Q: The target is a DUF3515 domain-containing protein from Microbacteriaceae: MRRLTTALALAGLAAATLTACASTVSLSAAPDATNPQCASVIVALPDVLAEGQVGGPLAERPTDAQATAAWGDPTAVTLRCGVPVPDPSTATCLTISGVDWIDVTEEGSTAQTYVTYGRDPAVEVVLDPEVISGGTVLGELGSMVDRTDEVGACISPADAP

The starting minibinder is: MTFDEEFELRKPEIPEELIEIYKQLKEKAERLGKPSEEQHMNLFFSVVDQHIEEIKKEEEEQQ

Folding the sequences together gives this model.
């Protein structure tokens, strides 16, 4: 007496369903993340950062904190709107795309951190310099953050230490 | 409550000039998914609330 094996080879189909998971970037909301002017910043952010540039394209990803954004997988750039407005400092001040930025990168960090200067609310951008340059990121994001109240400016790029 | 549901609930108090911002935030939220929907909804209604307060201030100053 022989039994016919009717075993169907369905094992290959299960593997295809595991690749659809989207990952959310875990961030912390900034203190002023509910500032209504952050709406103008967030709404203007690009779906893809650095398209056609070195280090791009970087697709936007979902985040889990108020008034934040992220690009790239693995995460290469994050943005937080509503960070504390910087006081005048001796930190390097950069003017890119009509927006003033302060480099606030902590010593020993592998990421670069920039905060808008002279704007309220202030915007923080963190990026991985192994993936993309600060000039590329801030050059593309400048017009989006140029939607907040301007309360000051860098005196001159030549005045930065 | 979804972004659409809260929009319809509060629609009488939403100025027409803010409808474009609603559409843009909603479109971004739909593309990014659930956590972003809550963030964009909260952000939109903070704009609505600020707009209402600004109008109240201007009316008081004109009196």
């Amino acid at each position: 007496m022989r039994r016919l094996t009717t075993a169907l080879a369905l094992a290959g189909l299960a593997a295809a369903t595991l690749t659809a998971c989207a990952s959310t970037v875990s961030l912390s909301a900034a203190p002023d993340a509910t500032n209504p002017q952050c709406a103008s910043v967030i709404v203007a952010l690009p779906d893809v950062l650095a398209e056609g540039q070195v280090g791009g394209p970087l697709a936007e990803r979902p985040t889990d904190a108020q008034a934040t954004a992220a690009w790239g997988d693995p995460t290469a750039v994050t943005l937080r709107c509503g960070v504390p407005v910087p006081d005048p400092s001796t930190a390097t001040c950069l003017t890119i795309s009509g927006v003033d930025w302060i480099d606030v990168t902590e010593e020993g960090s592998t990421a670069q951190t920039y905060v808008t200067y002279g704007r309220d609310p202030a915007v923080e951008v963190v990026l991985d310099p192994e993936v993309i340059s600060g000039g590329t990121v801030l050059g593309e994001l400048g017009s989006m953050v140029d939607r907040t109240d301007e309360v000051g400016a860098c005196i001159s790029p030549a005045d930065a230490p | 409550m979804t972004f659409d549901e809260e929009f319809e609930l509060r629609k009488p108090e939403i100025p027409e000039e803010l409808i474009e911002i609603y559409k843009q935030l909603k479109e971004k939220a739909e593309r990014l998914g659930k956590p972003s929907e809550e963030q964009h909804m909260n952000l939109f209604f903070s704009v609505v609330d600020q707009h209402i307060e600004e109008i109240k201030k201007e009316e008081e100053e004109q009196q």

A: All structures and substitution effects discussed here are computed predictions, not measurements.

Q: In the binder's helix 3, Pro35 touches target Thr24, His40 meets target Ile42, and Ser46 grazes target Thr34 and Pro36. What's the binding outcome of Pro35Tyr, His40Val and Ser46His?

A: A large predicted reduction, so the starting design remains the parent. The variant has no reliable placement, leaving the cause unclear.

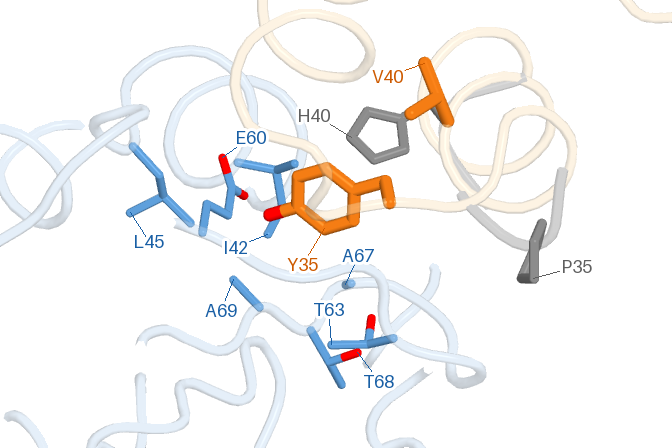
Pro35Tyr and His40Val overlaid on the parent's pose, with old side chains gray, new ones orange, and target residues, including Ile42 and Thr63, blue. These views use one predicted model apiece and draw its polar contacts as dashes; the text counts only contacts that most of the models share.

Q: Binder Leu43, in helix 3, rests against target Cys38, Ala39 and Ile42. What does Leu43Phe do to affinity?

A: Raises it in the prediction, making this variant the parent. The ring contacts target Ala39, Gln66 and Ala67, probably filling this patch better than leucine.

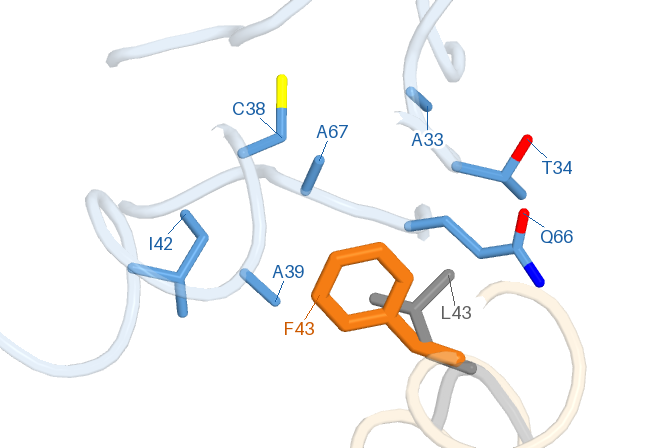
Leu43Phe near target Ala39, Gln66 and Ala67, with the old binder overlaid on the new pose.

Q: Binder Lys28, in helix 2, touches target Ile42 and Val43, hydrogen-bonds to Leu45's backbone and pairs with Glu60. Binder Val47 meets target Thr34 and Pro36. What happens with Lys28Leu and Val47Tyr, plus Phe43Met at the new ring?

A: Predicted affinity falls sharply. No dependable pose emerges, though losing the salt bridge may contribute.

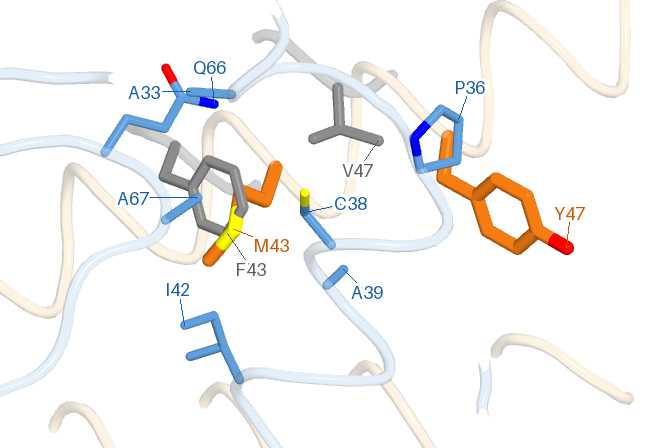
Phe43Met and Val47Tyr near target Pro36, Ala39 and Gln66.

Q: Binder Gln24, in helix 2, lies against target Val43. What is the impact of Gln24Phe with Lys28Tyr and Val47Leu, replacing that same lysine and valine?

A: Modelled binding strength decreases greatly, with no trustworthy pose. Two new rings might crowd the surface around target Val43.

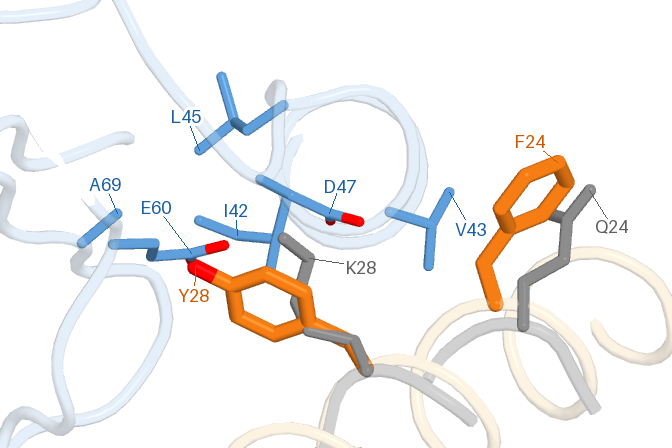
Lys28Tyr and Gln24Phe overlaid on the parent's pose near target Val43 and Glu60.

Q: Binder Ile21, in helix 2, contacts target Ala39 and Ser40. Which way does Ile21Phe shift affinity?

A: Steeply downward, the prediction says. The binder's placement becomes uncertain, perhaps because the ring is too bulky here.

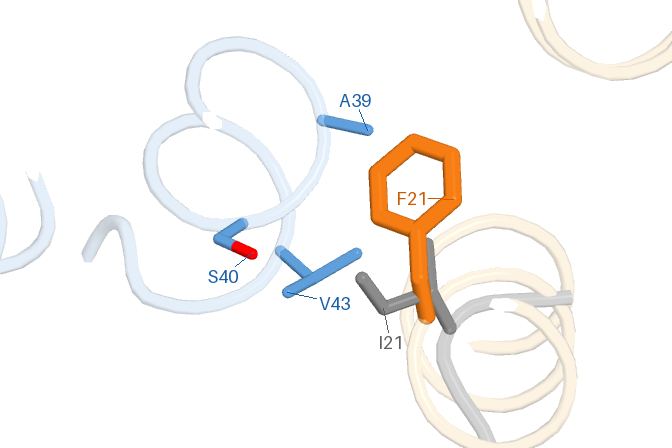
Ile21Phe overlaid on the parent's pose near target Ala39, Ser40 and Val43.

Q: In helix 3, binder Gln39 touches target Asp64 and hydrogen-bonds to Ala65's backbone, while binder Gln50 bonds to target Thr34. What's the outcome of Gln39Met and Gln50Ala, with Phe43Met removing the ring?

A: A large predicted reduction. Binder Met39 lies along target Thr63 to Gln66, Met43 keeps the ring's partners and adds target Ile42, and Ala50 meets target Pro36. This packing apparently cannot replace two hydrogen bonds and an aromatic ring.

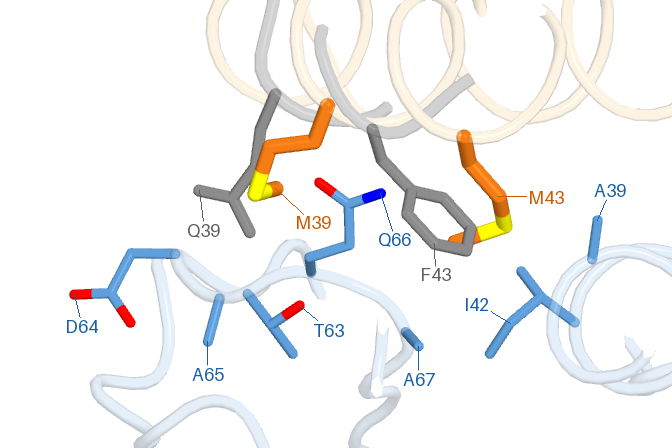
Phe43Met and Gln39Met near target Ile42, Ala65 and Gln66.

Q: Binder Arg31, in helix 2, forms a salt bridge with target Asp47. What does Arg31Tyr do to affinity?

A: Nothing meaningful; predicted affinity holds steady and the parent stays. Tyrosine still leans on target Asp47, suggesting the charge pairing is dispensable.

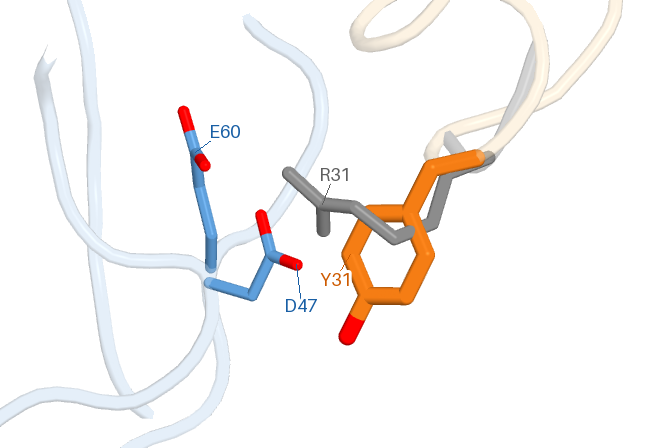
Arg31Tyr near target Asp47 and Glu60.

Q: In helix 2, binder Leu25 touches target Val43, while binder Lys23, like Pro35 now, has no lasting contact. What happens with Lys23Phe, Leu25Met and Pro35Ser?

A: Computed affinity rises, and all three enter the parent. Flexible Met25 spans target Ala39, Ile42 and Val43, while the other two stay off the interface. Broader hydrophobic coverage could help, but this variant cannot assign credit.

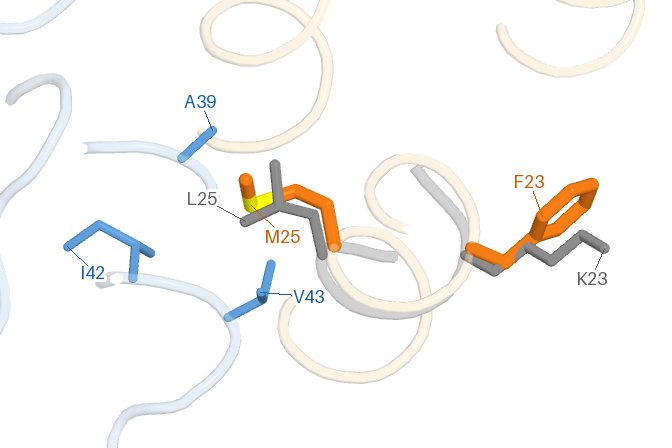
Leu25Met and Lys23Phe, with target Ala39, Ile42 and Val43.

Q: Binder Gln24 meets target Val43, binder Ser46 now hydrogen-bonds to target Gln66, and His51, in binder helix 3, lacks a steady partner. What is the impact of Gln24Leu, Ser46Asp and His51Arg?

A: Predicted binding strength increases, giving a new parent. Leu24 and Asp46 keep those partners, binder Ile21 shifts to target Val43, and binder Arg51 and Glu54 reach target Pro36. More nonpolar packing and a longer contact along helix 3 may both contribute.

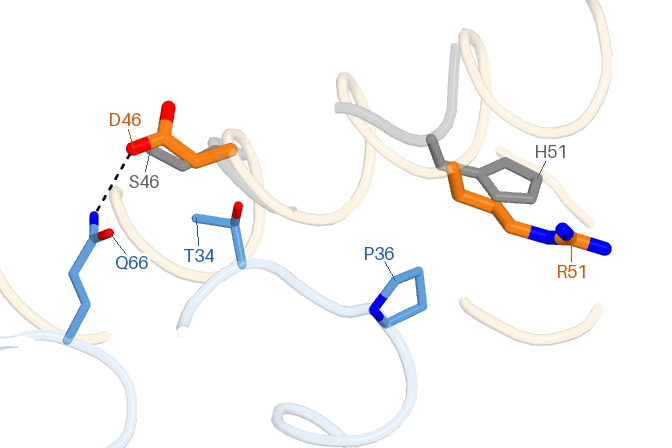
Ser46Asp and His51Arg near target Thr34, Pro36 and Gln66.

Q: With binder Arg31 on target Asp47, and binder Arg51 and Glu54 on target Pro36, which way do Arg31Gly, Arg51Ile and Glu54Asp shift affinity?

A: Downward; affinity is expected to drop. Ile51 still reaches the proline, but Gly31 and Asp54 lose contact. They are probably too short, and glycine may also loosen the helix.

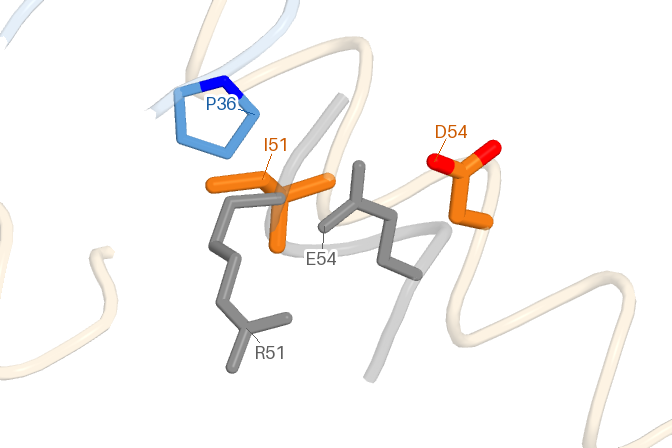
Arg51Ile and Glu54Asp with target Pro36.

Q: Binder Leu24, Gln50 and Glu54 contact target Val43, Thr34 and Pro36, respectively. What's the outcome of Leu24Glu, Gln50Leu and Glu54Tyr?

A: A large computed reduction. Glu24 puts a charge against the nonpolar valine, Leu50 touches the threonine without glutamine's hydrogen bond, and Tyr54 leaves the proline. Any of these could be costly.

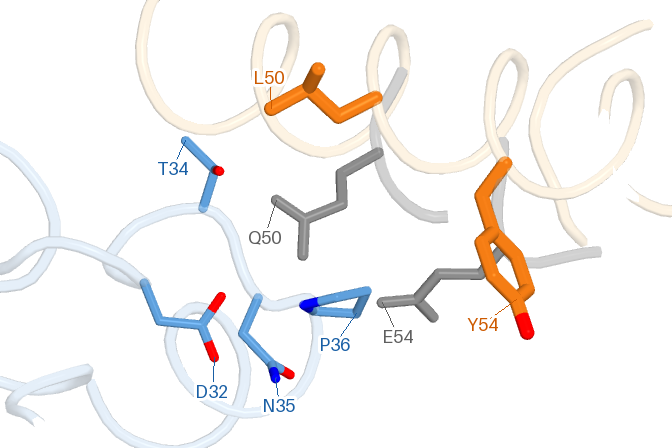
Gln50Leu and Glu54Tyr with target Thr34 and Pro36.

Q: Binder Leu24 and Lys28 cover target Val43, the lysine also reaching target Ile42 and Glu60. Binder Leu32, in helix 2, lies against target Glu60 and Arg61. What happens with Leu24Lys, Lys28Gln and Leu32Ala?

A: Predicted affinity falls steeply. Lys24 stays on the valine, Gln28 hydrogen-bonds to target Ile42's backbone but forms no salt bridge, and Ala32 only brushes target Pro62. Misplaced charge, lost pairing and thinner packing are all plausible causes.

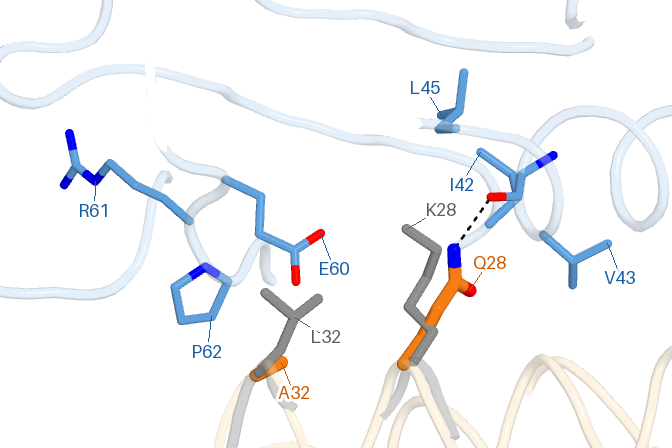
Lys28Gln and Leu32Ala near target Ile42, Glu60 and Pro62.

Q: Binder Met25 spans target Ala39, Ile42 and Val43. What is the impact of reverting it with Met25Leu?

A: Modelled binding strength is essentially unaffected, and the parent keeps methionine. Leucine touches only target Val43, so the extra reach seems unnecessary and may not explain the earlier gain.

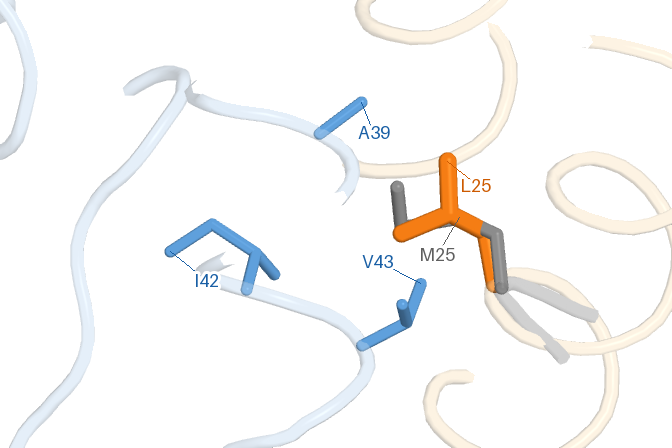
Met25Leu near target Ala39, Ile42 and Val43.

Q: Binder Glu30, in helix 2, has no persistent target contact. Which way does Glu30Lys shift affinity?

A: Neither way; predicted affinity is about unchanged, and the parent stays. Lysine finds no partner either, probably explaining why the charge reversal is tolerated.

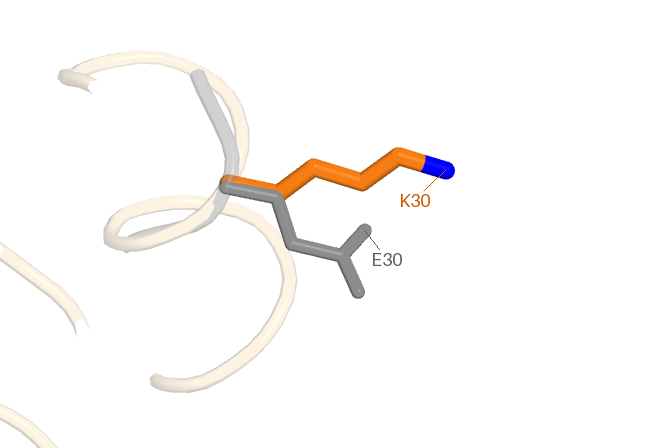
Glu30Lys, with no target residue close enough to show.

Q: Binder Asp46 hydrogen-bonds to target Gln66. What's the binding outcome of Asp46Asn?

A: No meaningful predicted shift, so aspartate stays. Asparagine makes the same bond, suggesting the negative charge is not needed.

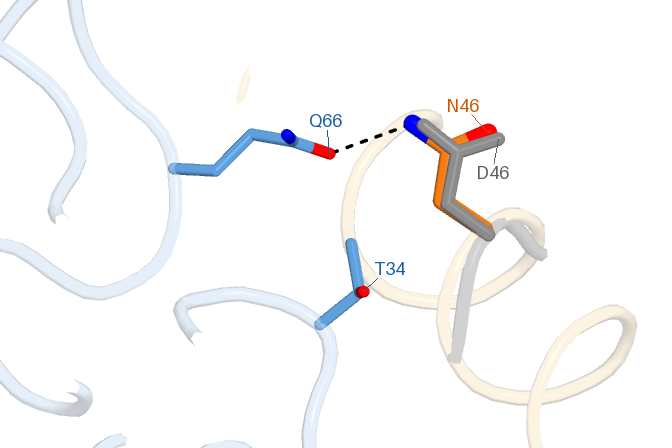
Asp46Asn near target Thr34 and Gln66.

Q: Binder Phe43 now contacts target Cys38, Ala39, Ile42, Gln66 and Ala67. Binder Leu32 meets target Glu60 and Arg61, and binder Glu54 meets target Pro36. What do Leu32Ala, Phe43Leu and Glu54His do to affinity?

A: They lower it greatly in the prediction, leaving no credible pose. Losing the ring probably contributes, given its benefit when introduced alone, but the other substitutions may too.

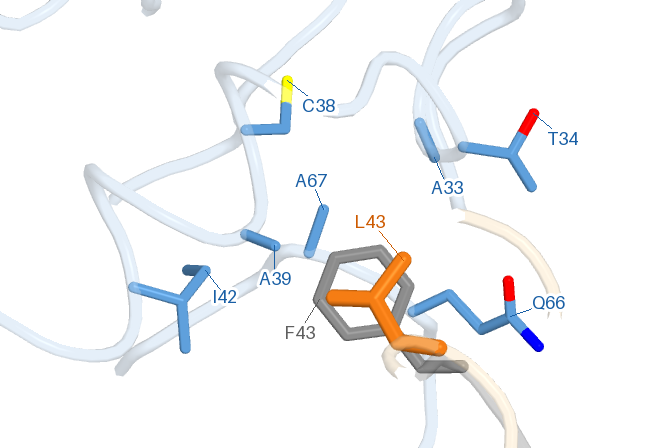
Phe43Leu near target Cys38, Ala39, Ile42 and Gln66.

Q: Which design is best overall?

A: The parent carrying Lys23Phe, Gln24Leu, Leu25Met, Pro35Ser, Leu43Phe, Ser46Asp and His51Arg, with a confidently modelled interface and far better predicted binding than the start: MTFDEEFELRKPEIPEELIEIYFLMKEKAERLGKSSEEQHMNFFFDVVDQRIEEIKKEEEEQQ

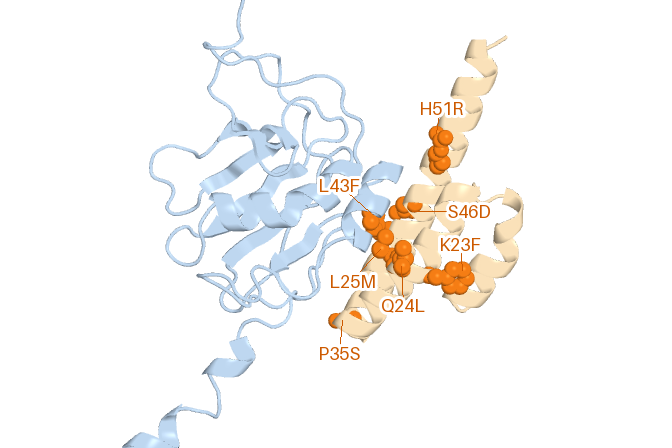
The final complex, with the target pale blue, the binder pale orange and substituted side chains as orange spheres.

Q: What does this target want from a binder?

A: The predictions favor two helices covering the nonpolar patch at target Ala39, Ile42 and Val43. The clearest preferences are phenylalanine over leucine at binder position 43 and isoleucine over phenylalanine at 21. Leucine or methionine serves at 25.

Evidence from combined substitutions is less certain, but favors binder Leu24 on target Val43, binder Lys28 and Leu32 at target Glu60, hydrogen-bonding glutamines at binder positions 39 and 50, and long side chains at 51 and 54 reaching target Pro36. Charge looks optional at binder positions 31 and 46, provided contact remains.

The predictions disfavor extra bulk at 21, along with combinations that put charge at 24, remove the lysine at 28, shrink 32 or 43, or trade the glutamines' hydrogen bonds for nonpolar contact.